# Mutating a nanobody against a helix-turn-helix regulator

The target is a helix-turn-helix transcriptional regulator from Hyphobacterium.

Target sequence: MAQIIRSTEDLGAALRQARRKAGLTQMQVADALGFSHQWISEIESGKPNARIGAILEVAAALNLTLKASSVE

Starting nanobody, numbered sequentially: QVQLQESGGGLVQAGGSLRLSCKASGIISSFDIVTWYRQAPGKERELVALIAREDRTATVDSVKGRFTISRDNVQNTVYLEMNNLKPEDTAVYYCNARRLRTLTQYWGQGTQVTVSS

Here is the predicted structure of the unmutated complex.
């Protein structure tokens, strides 16, 4: 089921859900992608001002696809 | 376009070992993440291990210590070394490769691994 993402909190929740579904810890994702454990925790909690490229790298590792659509 | 082909599957006794290969028709190092998934009959496809930039890896707890993912850029191949195999490891194993820049991904056709007791 596709999730509607309207905030960094929504995005963080989607990343957390994808990570838990994959069976990986925050530490494992951080280590594999070269981020700190603290940074992974922060983005899952809705950190504002994170680099979009880093977010997309995490999403890709967790098999989470982000799609944009124009809806009303 | 890029094609991925898995090989190395087969029938093996519990406790045995197999090495799966995922060979790319293009340059394997051009992908940001290469992941092995597996799918047992009637179950959802699940992540097993991934390899990212600088050969950084992650492996799920159920296979930690038994499975190792690695990459050989000369052979354009990613490997999954599977040791101490258990009947629970029986599944079709799929290779997936992703590029961040274009959000593109490619899947292989899968290779069957069957572990008998």
């Amino acid at each position: 089921m596709a999730q509607i993402i309207r905030s960094t909190e929504d995005l963080g929740a989607a990343l957390r859900q994808a990570r838990r579904k994959a069976g990986l810890t925050q530490m494992q994702v951080a280590d594999a992608l070269g981020f700190s454990h603290q940074w992974i925790s922060e983005i899952e909690s809705g950190k504002p001002n994170a680099r979009i490229g880093a977010i997309l790298e995490v999403a890709a590792a967790l098999n989470l696809t982000l799609k944009a659509s124009s809806v009303e | 376009q890029v094609q991925l082909q898995e090989s190395g599957g087969g029938l093996v006794q519990a406790g045995g070992s197999l090495r799966l290969s995922c060979k790319a028709s293009g340059i394997i190092s051009s992908f940001d993440i290469v992941t092995w998934y597996r799918q047992a009959p009637g179950k959802e496809r699940e992540l097993v291990a991934l390899i990212a930039r600088e050969d950084r890896t992650a492996t799920v707890d159920s296979v930690k210590g038994r499975f190792t993912i690695s990459r050989d850029n000369v052979q354009n191949t990613v490997y999954l070394e599977m040791n101490n195999l258990k009947p629970e490891d029986t599944a079709v194993y799929y290779c997936n490769a992703r590029r961040l820049r274009t959000l593109t991904q490619y899947w292989g056709q899968g290779t069957q691994v069957t572990v008998s007791s």

All structures and binding outcomes here are computed, not measured.

## Step 1: I33Y and T59I

Q: What happens with tyrosine in the nanobody's CDR1 loop and isoleucine in CDR2?

A: Computed binding goes down. Originally, Ile33 rests against target Ala61, and Thr59's backbone hydrogen-bonds to target Gln28. The variant cannot be placed reliably, so crowding by tyrosine is only a possible cause.

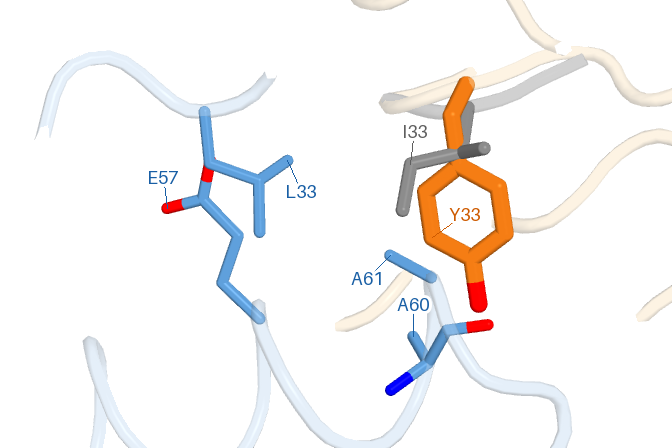
I33Y overlaid on the earlier pose near target Ala60 and Ala61, with the old side chain gray, the new orange and the target blue. Only one of the repeated predictions is pictured each time, with dashes for its possible hydrogen bonds; the text counts only contacts that most of the models share.

## Step 2: L50F, R53N and A58S

Q: How does the starting design respond to these CDR2 mutations?

A: It is predicted to bind more weakly, with no dependable pose. Leu50 and Ala58 had grazed target Leu24 and Ala32, while Arg53 formed a salt bridge with target Glu57. Neutral asparagine cannot replace that charge pairing.

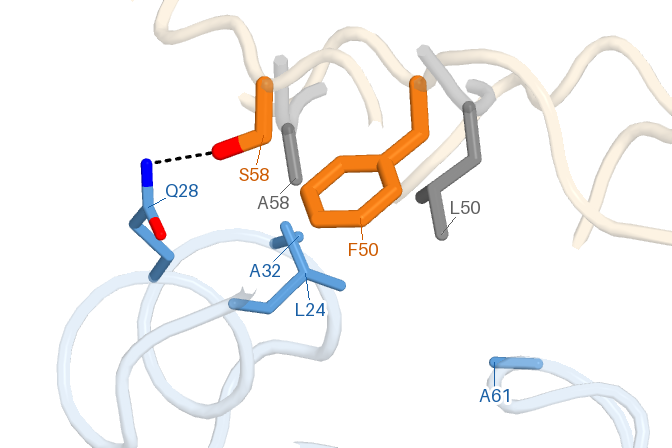
L50F and A58S beside target Leu24, Gln28 and Ala32.

## Step 3: L50Q, A58Y and T59L

Q: What if position 50 turns polar while 58 and 59 grow?

A: The calculation disfavors this, and the starting design stays. No clear pose emerges, but glutamine may suit the nonpolar surface at target Leu24 and Ala61 poorly, and tyrosine may need more room than Ala58 has.

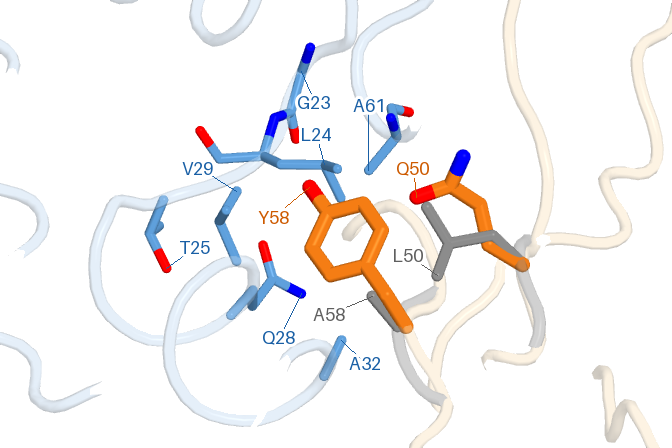
L50Q and A58Y overlaid on the earlier pose near target Leu24, Gln28 and Ala61.

## Step 4: F31L and L103M

Q: What comes of exchanging hydrophobic side chains in CDR1 and CDR3?

A: Computed binding goes up, and both mutations are carried forward. Position 31 makes no lasting target contact before or after. Unlike Leu103, Met103 brushes target Leu56. Its longer, flexible chain may reach that nonpolar neighbor better, though neither mutation is tested alone.

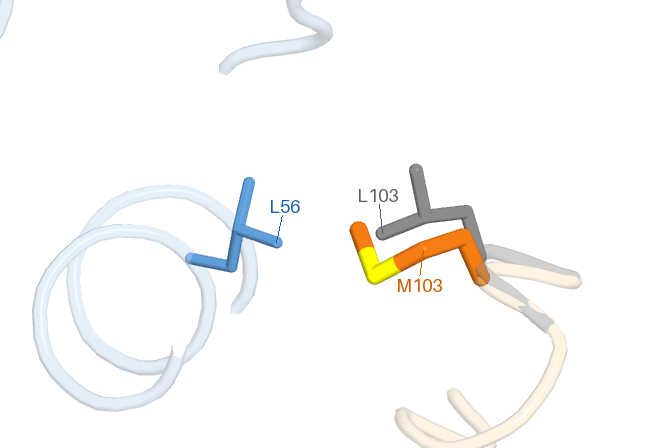
L103M beside target Leu56.

## Step 5: I33M and A58S

Q: How does the best design so far take methionine at 33 and serine at 58?

A: Computed binding drops sharply, leaving the pose uncertain. Branched Ile33 had nestled against target Ala60 and Ala61, a fit methionine may not reproduce. Serine also adds a hydroxyl at a position that lay near hydrophobic target Leu24.

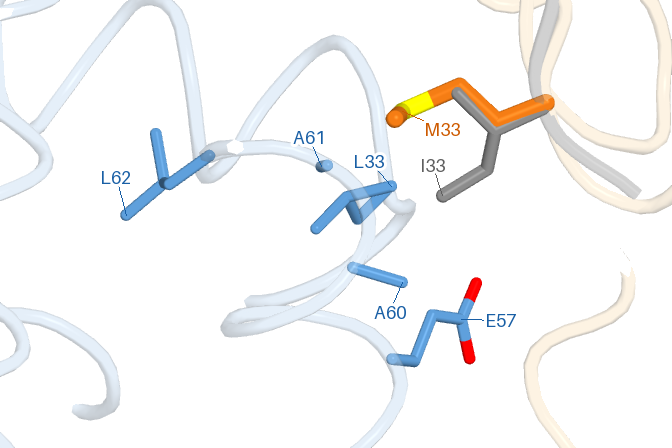
I33M overlaid on the earlier pose near target Ala60 and Ala61.

## Step 6: T57V and A58V

Q: What do adjacent valines in CDR2 do?

A: They are expected to reduce affinity greatly. Thr57 had skimmed target Ala32, and Ala58 lay near target Leu24, Gln28 and Ala32. Branching at 58 might crowd this spot, but there is no trustworthy pose to confirm it.

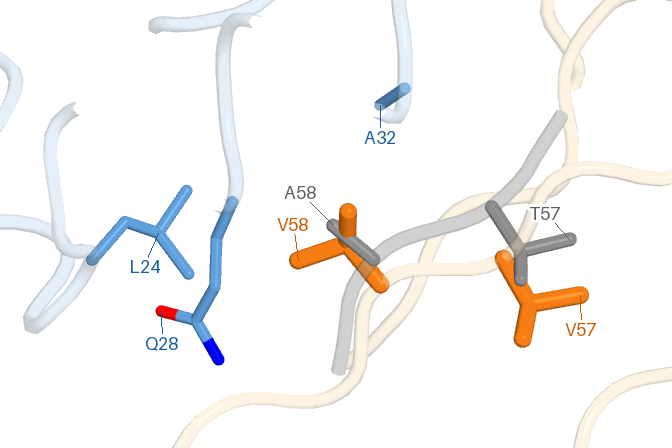
T57V and A58V with target Leu24, Gln28 and Ala32.

## Step 7: L50I and R53Y

Q: What about a leucine isomer at 50 and an aromatic ring at 53?

A: The pair is strongly disfavored by the calculation, which finds no convincing placement. Tyrosine lacks the charge that paired Arg53 with target Glu57. Isoleucine's shifted branch may also disturb the light contact with target Leu24.

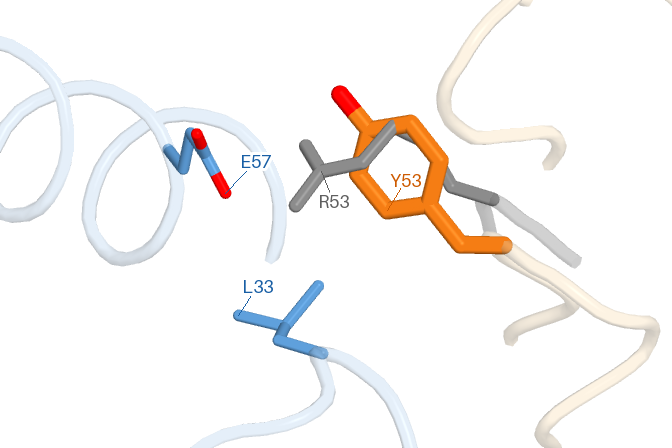
R53Y beside target Leu33 and Glu57.

## Step 8: I33F and A58K

Q: How do phenylalanine at 33 and lysine at 58 fare?

A: The variant is predicted to bind much more weakly, and its pose is unresolved. The ring may be too broad for Ile33's place against target Ala60 and Ala61, and lysine could bring bulk and charge toward target Leu24.

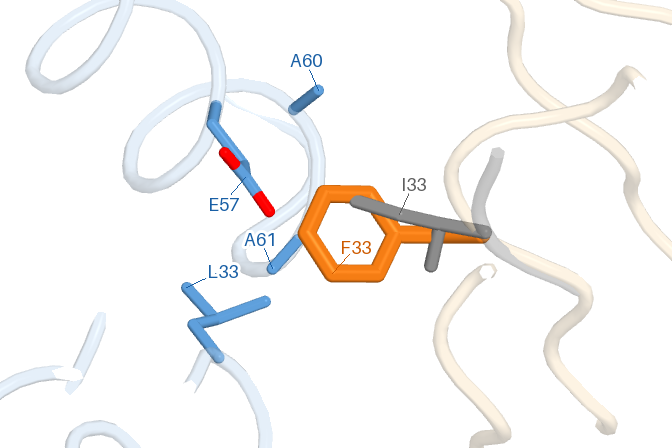
I33F overlaid on the earlier pose near target Ala60 and Ala61.

## Step 9: R56E and Q105H

Q: What follows a charge reversal in CDR2 plus histidine in CDR3?

A: Computed binding falls steeply. Arg56 had hydrogen-bonded to the backbone of target Asp31 and lain against target Ala32 and Gly34, while Gln105 just reached target Asn63. The new contacts are unknown, but glutamate cannot donate that bond and may repel the aspartate.

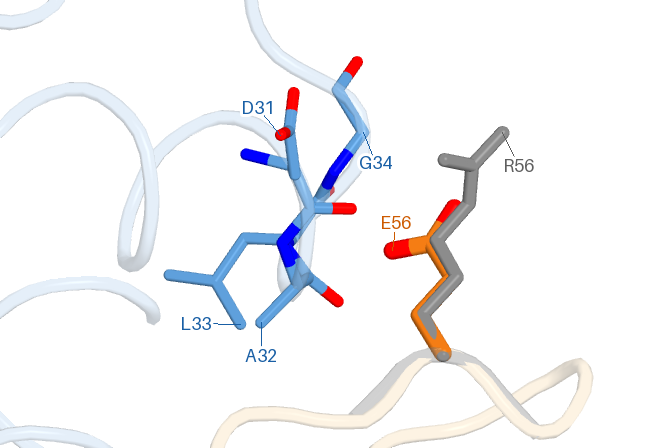
R56E overlaid on the earlier pose near target Asp31, Ala32 and Gly34.

## Step 10: A52F, R53E and A58Q

Q: Suppose two CDR2 alanines grow and position 53 turns acidic?

A: A large loss of affinity is expected, with no settled pose. Glu53 would put a negative charge where Arg53 paired with target Glu57. Ala52 and Ala58 both lightly touched target Ala32, where larger replacements may not fit.

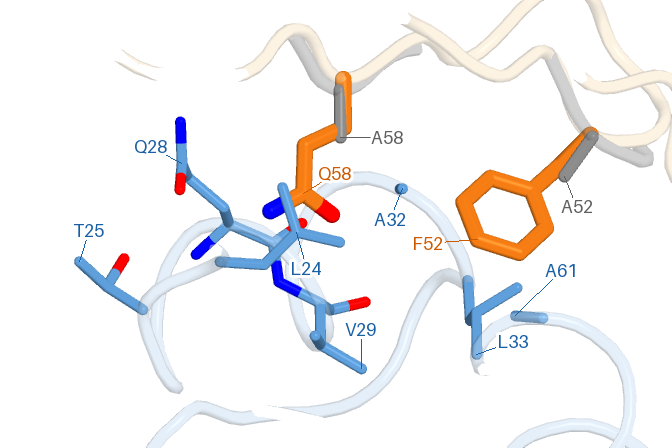
A52F and A58Q overlaid on the earlier pose near target Leu24, Ala32 and Leu33.

## Step 11: I33L and A58V

Q: What is the effect of two conservative aliphatic swaps?

A: Predicted binding is far weaker, and the placement is unreliable. Both positions stay hydrophobic, which suggests that shape matters, whether for residue 33 against target Ala60 and Ala61, residue 58 near target Leu24, or both.

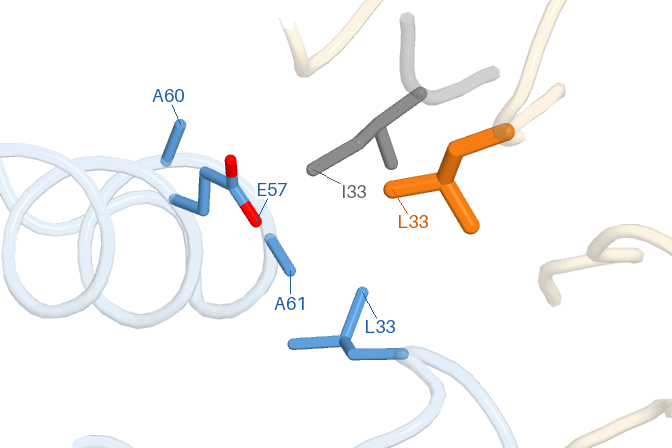
I33L beside target Ala60 and Ala61.

## Step 12: L50N, R53Y and T57D

Q: How does CDR2 do with asparagine, tyrosine and aspartate?

A: The calculation heavily disfavors them and yields no firm pose. The mutations remove Leu50's hydrocarbon near target Leu24, take away the charged partner of target Glu57, and make a position near target Ala32 acidic. Any could contribute.

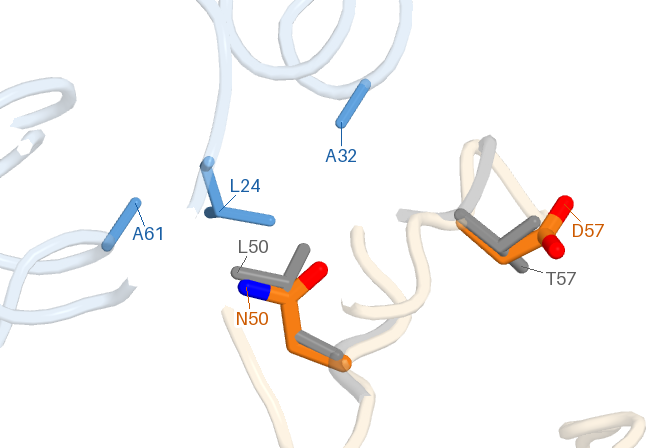
L50N and T57D overlaid on the earlier pose near target Leu24, Ala32 and Ala61.

## Step 13: R56Y and L100M

Q: What results from tyrosine in CDR2 and methionine in CDR3?

A: Computed binding goes down greatly, and the new contacts cannot be assigned. Tyrosine may miss Arg56's bond to the backbone of target Asp31, and methionine may alter Leu100's fit against target Glu57.

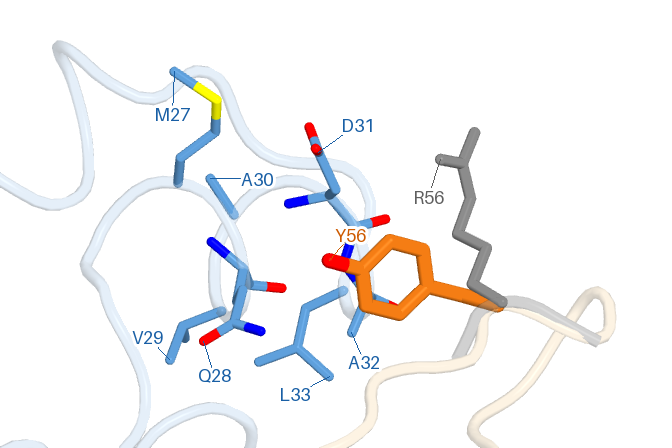
R56Y overlaid on the earlier pose near target Asp31 and Ala32.

## Step 14: I33F, R56N and A58P

Q: What if phenylalanine at 33 comes with asparagine and proline in CDR2?

A: Much weaker binding is predicted, without a credible pose. The ring may crowd target Ala61, asparagine may fall short of target Asp31, and proline could distort the backbone beside Thr59, which bonded to target Gln28.

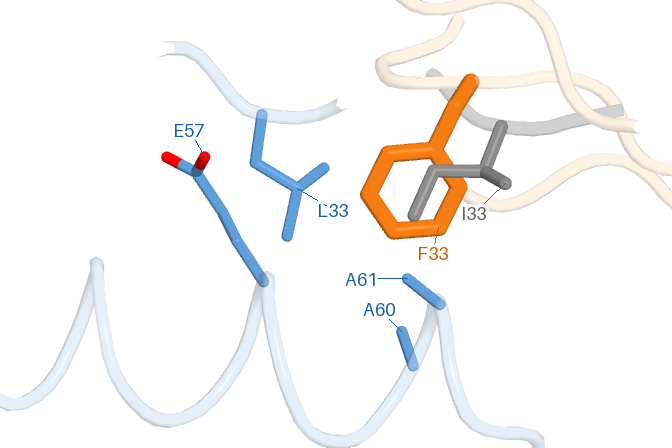
I33F with target Leu33, Glu57, Ala60 and Ala61.

## Step 15: R98Q and M103L

Q: What happens in CDR3 when 98 becomes glutamine and 103 returns to leucine?

A: Computed binding is about unchanged, so the step 4 design stays. Like Arg98, Gln98 lies against target Ala60 and hydrogen-bonds to its backbone, but the bond to target Asn63 goes, as does residue 103's touch on target Leu56. Framework Glu44 regains a salt bridge with target Lys21 seen in the starting design, perhaps offsetting these losses.

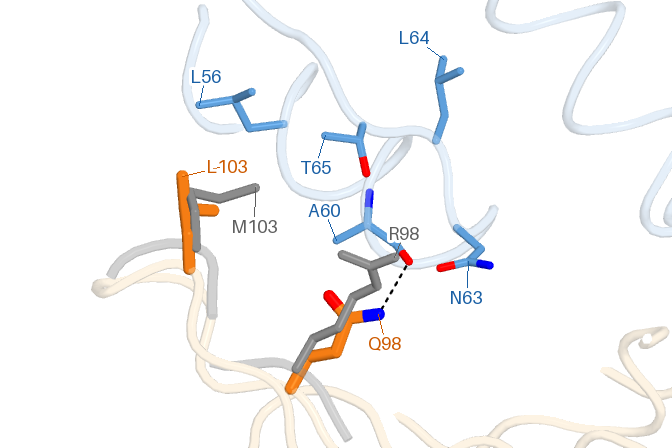
R98Q and M103L near target Leu56, Ala60 and Asn63.

## Step 16: S30E, T57I and R98W

Q: How does one mutation in each CDR play out?

A: The variant is predicted to bind much more tightly, and all three are kept. Trp98 retains the packing and backbone hydrogen bond at target Ala60 but loses the bond to target Asn63. Position 30 still lacks a stable contact, and 57 still grazes target Ala32. Elsewhere, Glu44 pairs with target Lys21 and Ala58 settles against target Leu24. The nanobody may sit more snugly, but the mutated residues' own contacts do not explain so large a gain.

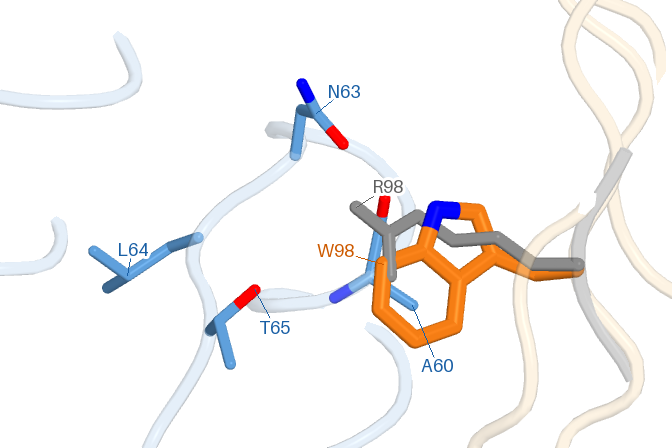
R98W beside target Ala60 and Asn63.

## What this target wants from a binder

The best design overall carries S30E, F31L, T57I, R98W and L103M. Its computed binding is far above the starting design's, with moderate confidence in the modelled interface.

Final sequence: QVQLQESGGGLVQAGGSLRLSCKASGIISELDIVTWYRQAPGKERELVALIAREDRIATVDSVKGRFTISRDNVQNTVYLEMNNLKPEDTAVYYCNAWRLRTMTQYWGQGTQVTVSS

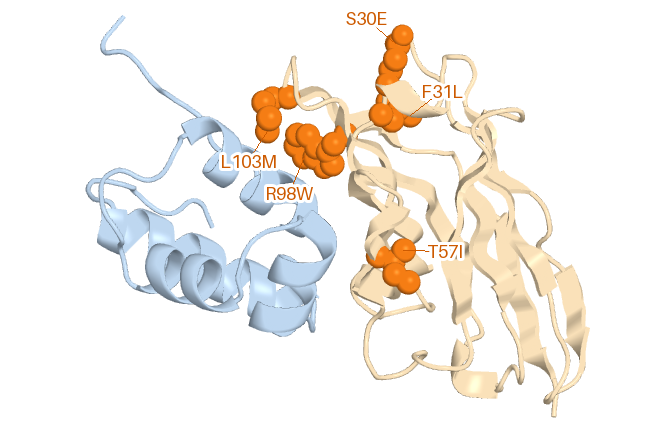
The final complex, with the target pale blue, the nanobody pale orange and side chains that differ from the start as orange spheres.

The predictions favor keeping compact hydrophobic contacts: Ile33 against target Ala60 and Ala61, Ala58 against target Leu24, and Leu50 nearby. They also favor long, positive side chains at 53 and 56, where arginines reach target Glu57 and the backbone of target Leu33 and Asp31. Thr59's backbone bond to target Gln28 adds support. In the framework, acidic Glu44 meets target Lys21, Leu47 covers target Ala22 and Leu24, and Tyr37 rests on target Asn63.

In CDR3, the favored design sets Trp98, Leu100 and Met103 against target Ala60, Glu57 and Leu56, respectively. Position 98 appears not to need a charge, since arginine, glutamine and tryptophan all keep the Ala60 contact.

The predictions argue against reshaping Ile33 or Leu50, enlarging Ala58, or replacing Arg53 or Arg56. Every variant doing so is disfavored, although the mutations always come in groups, so each position's share remains an inference.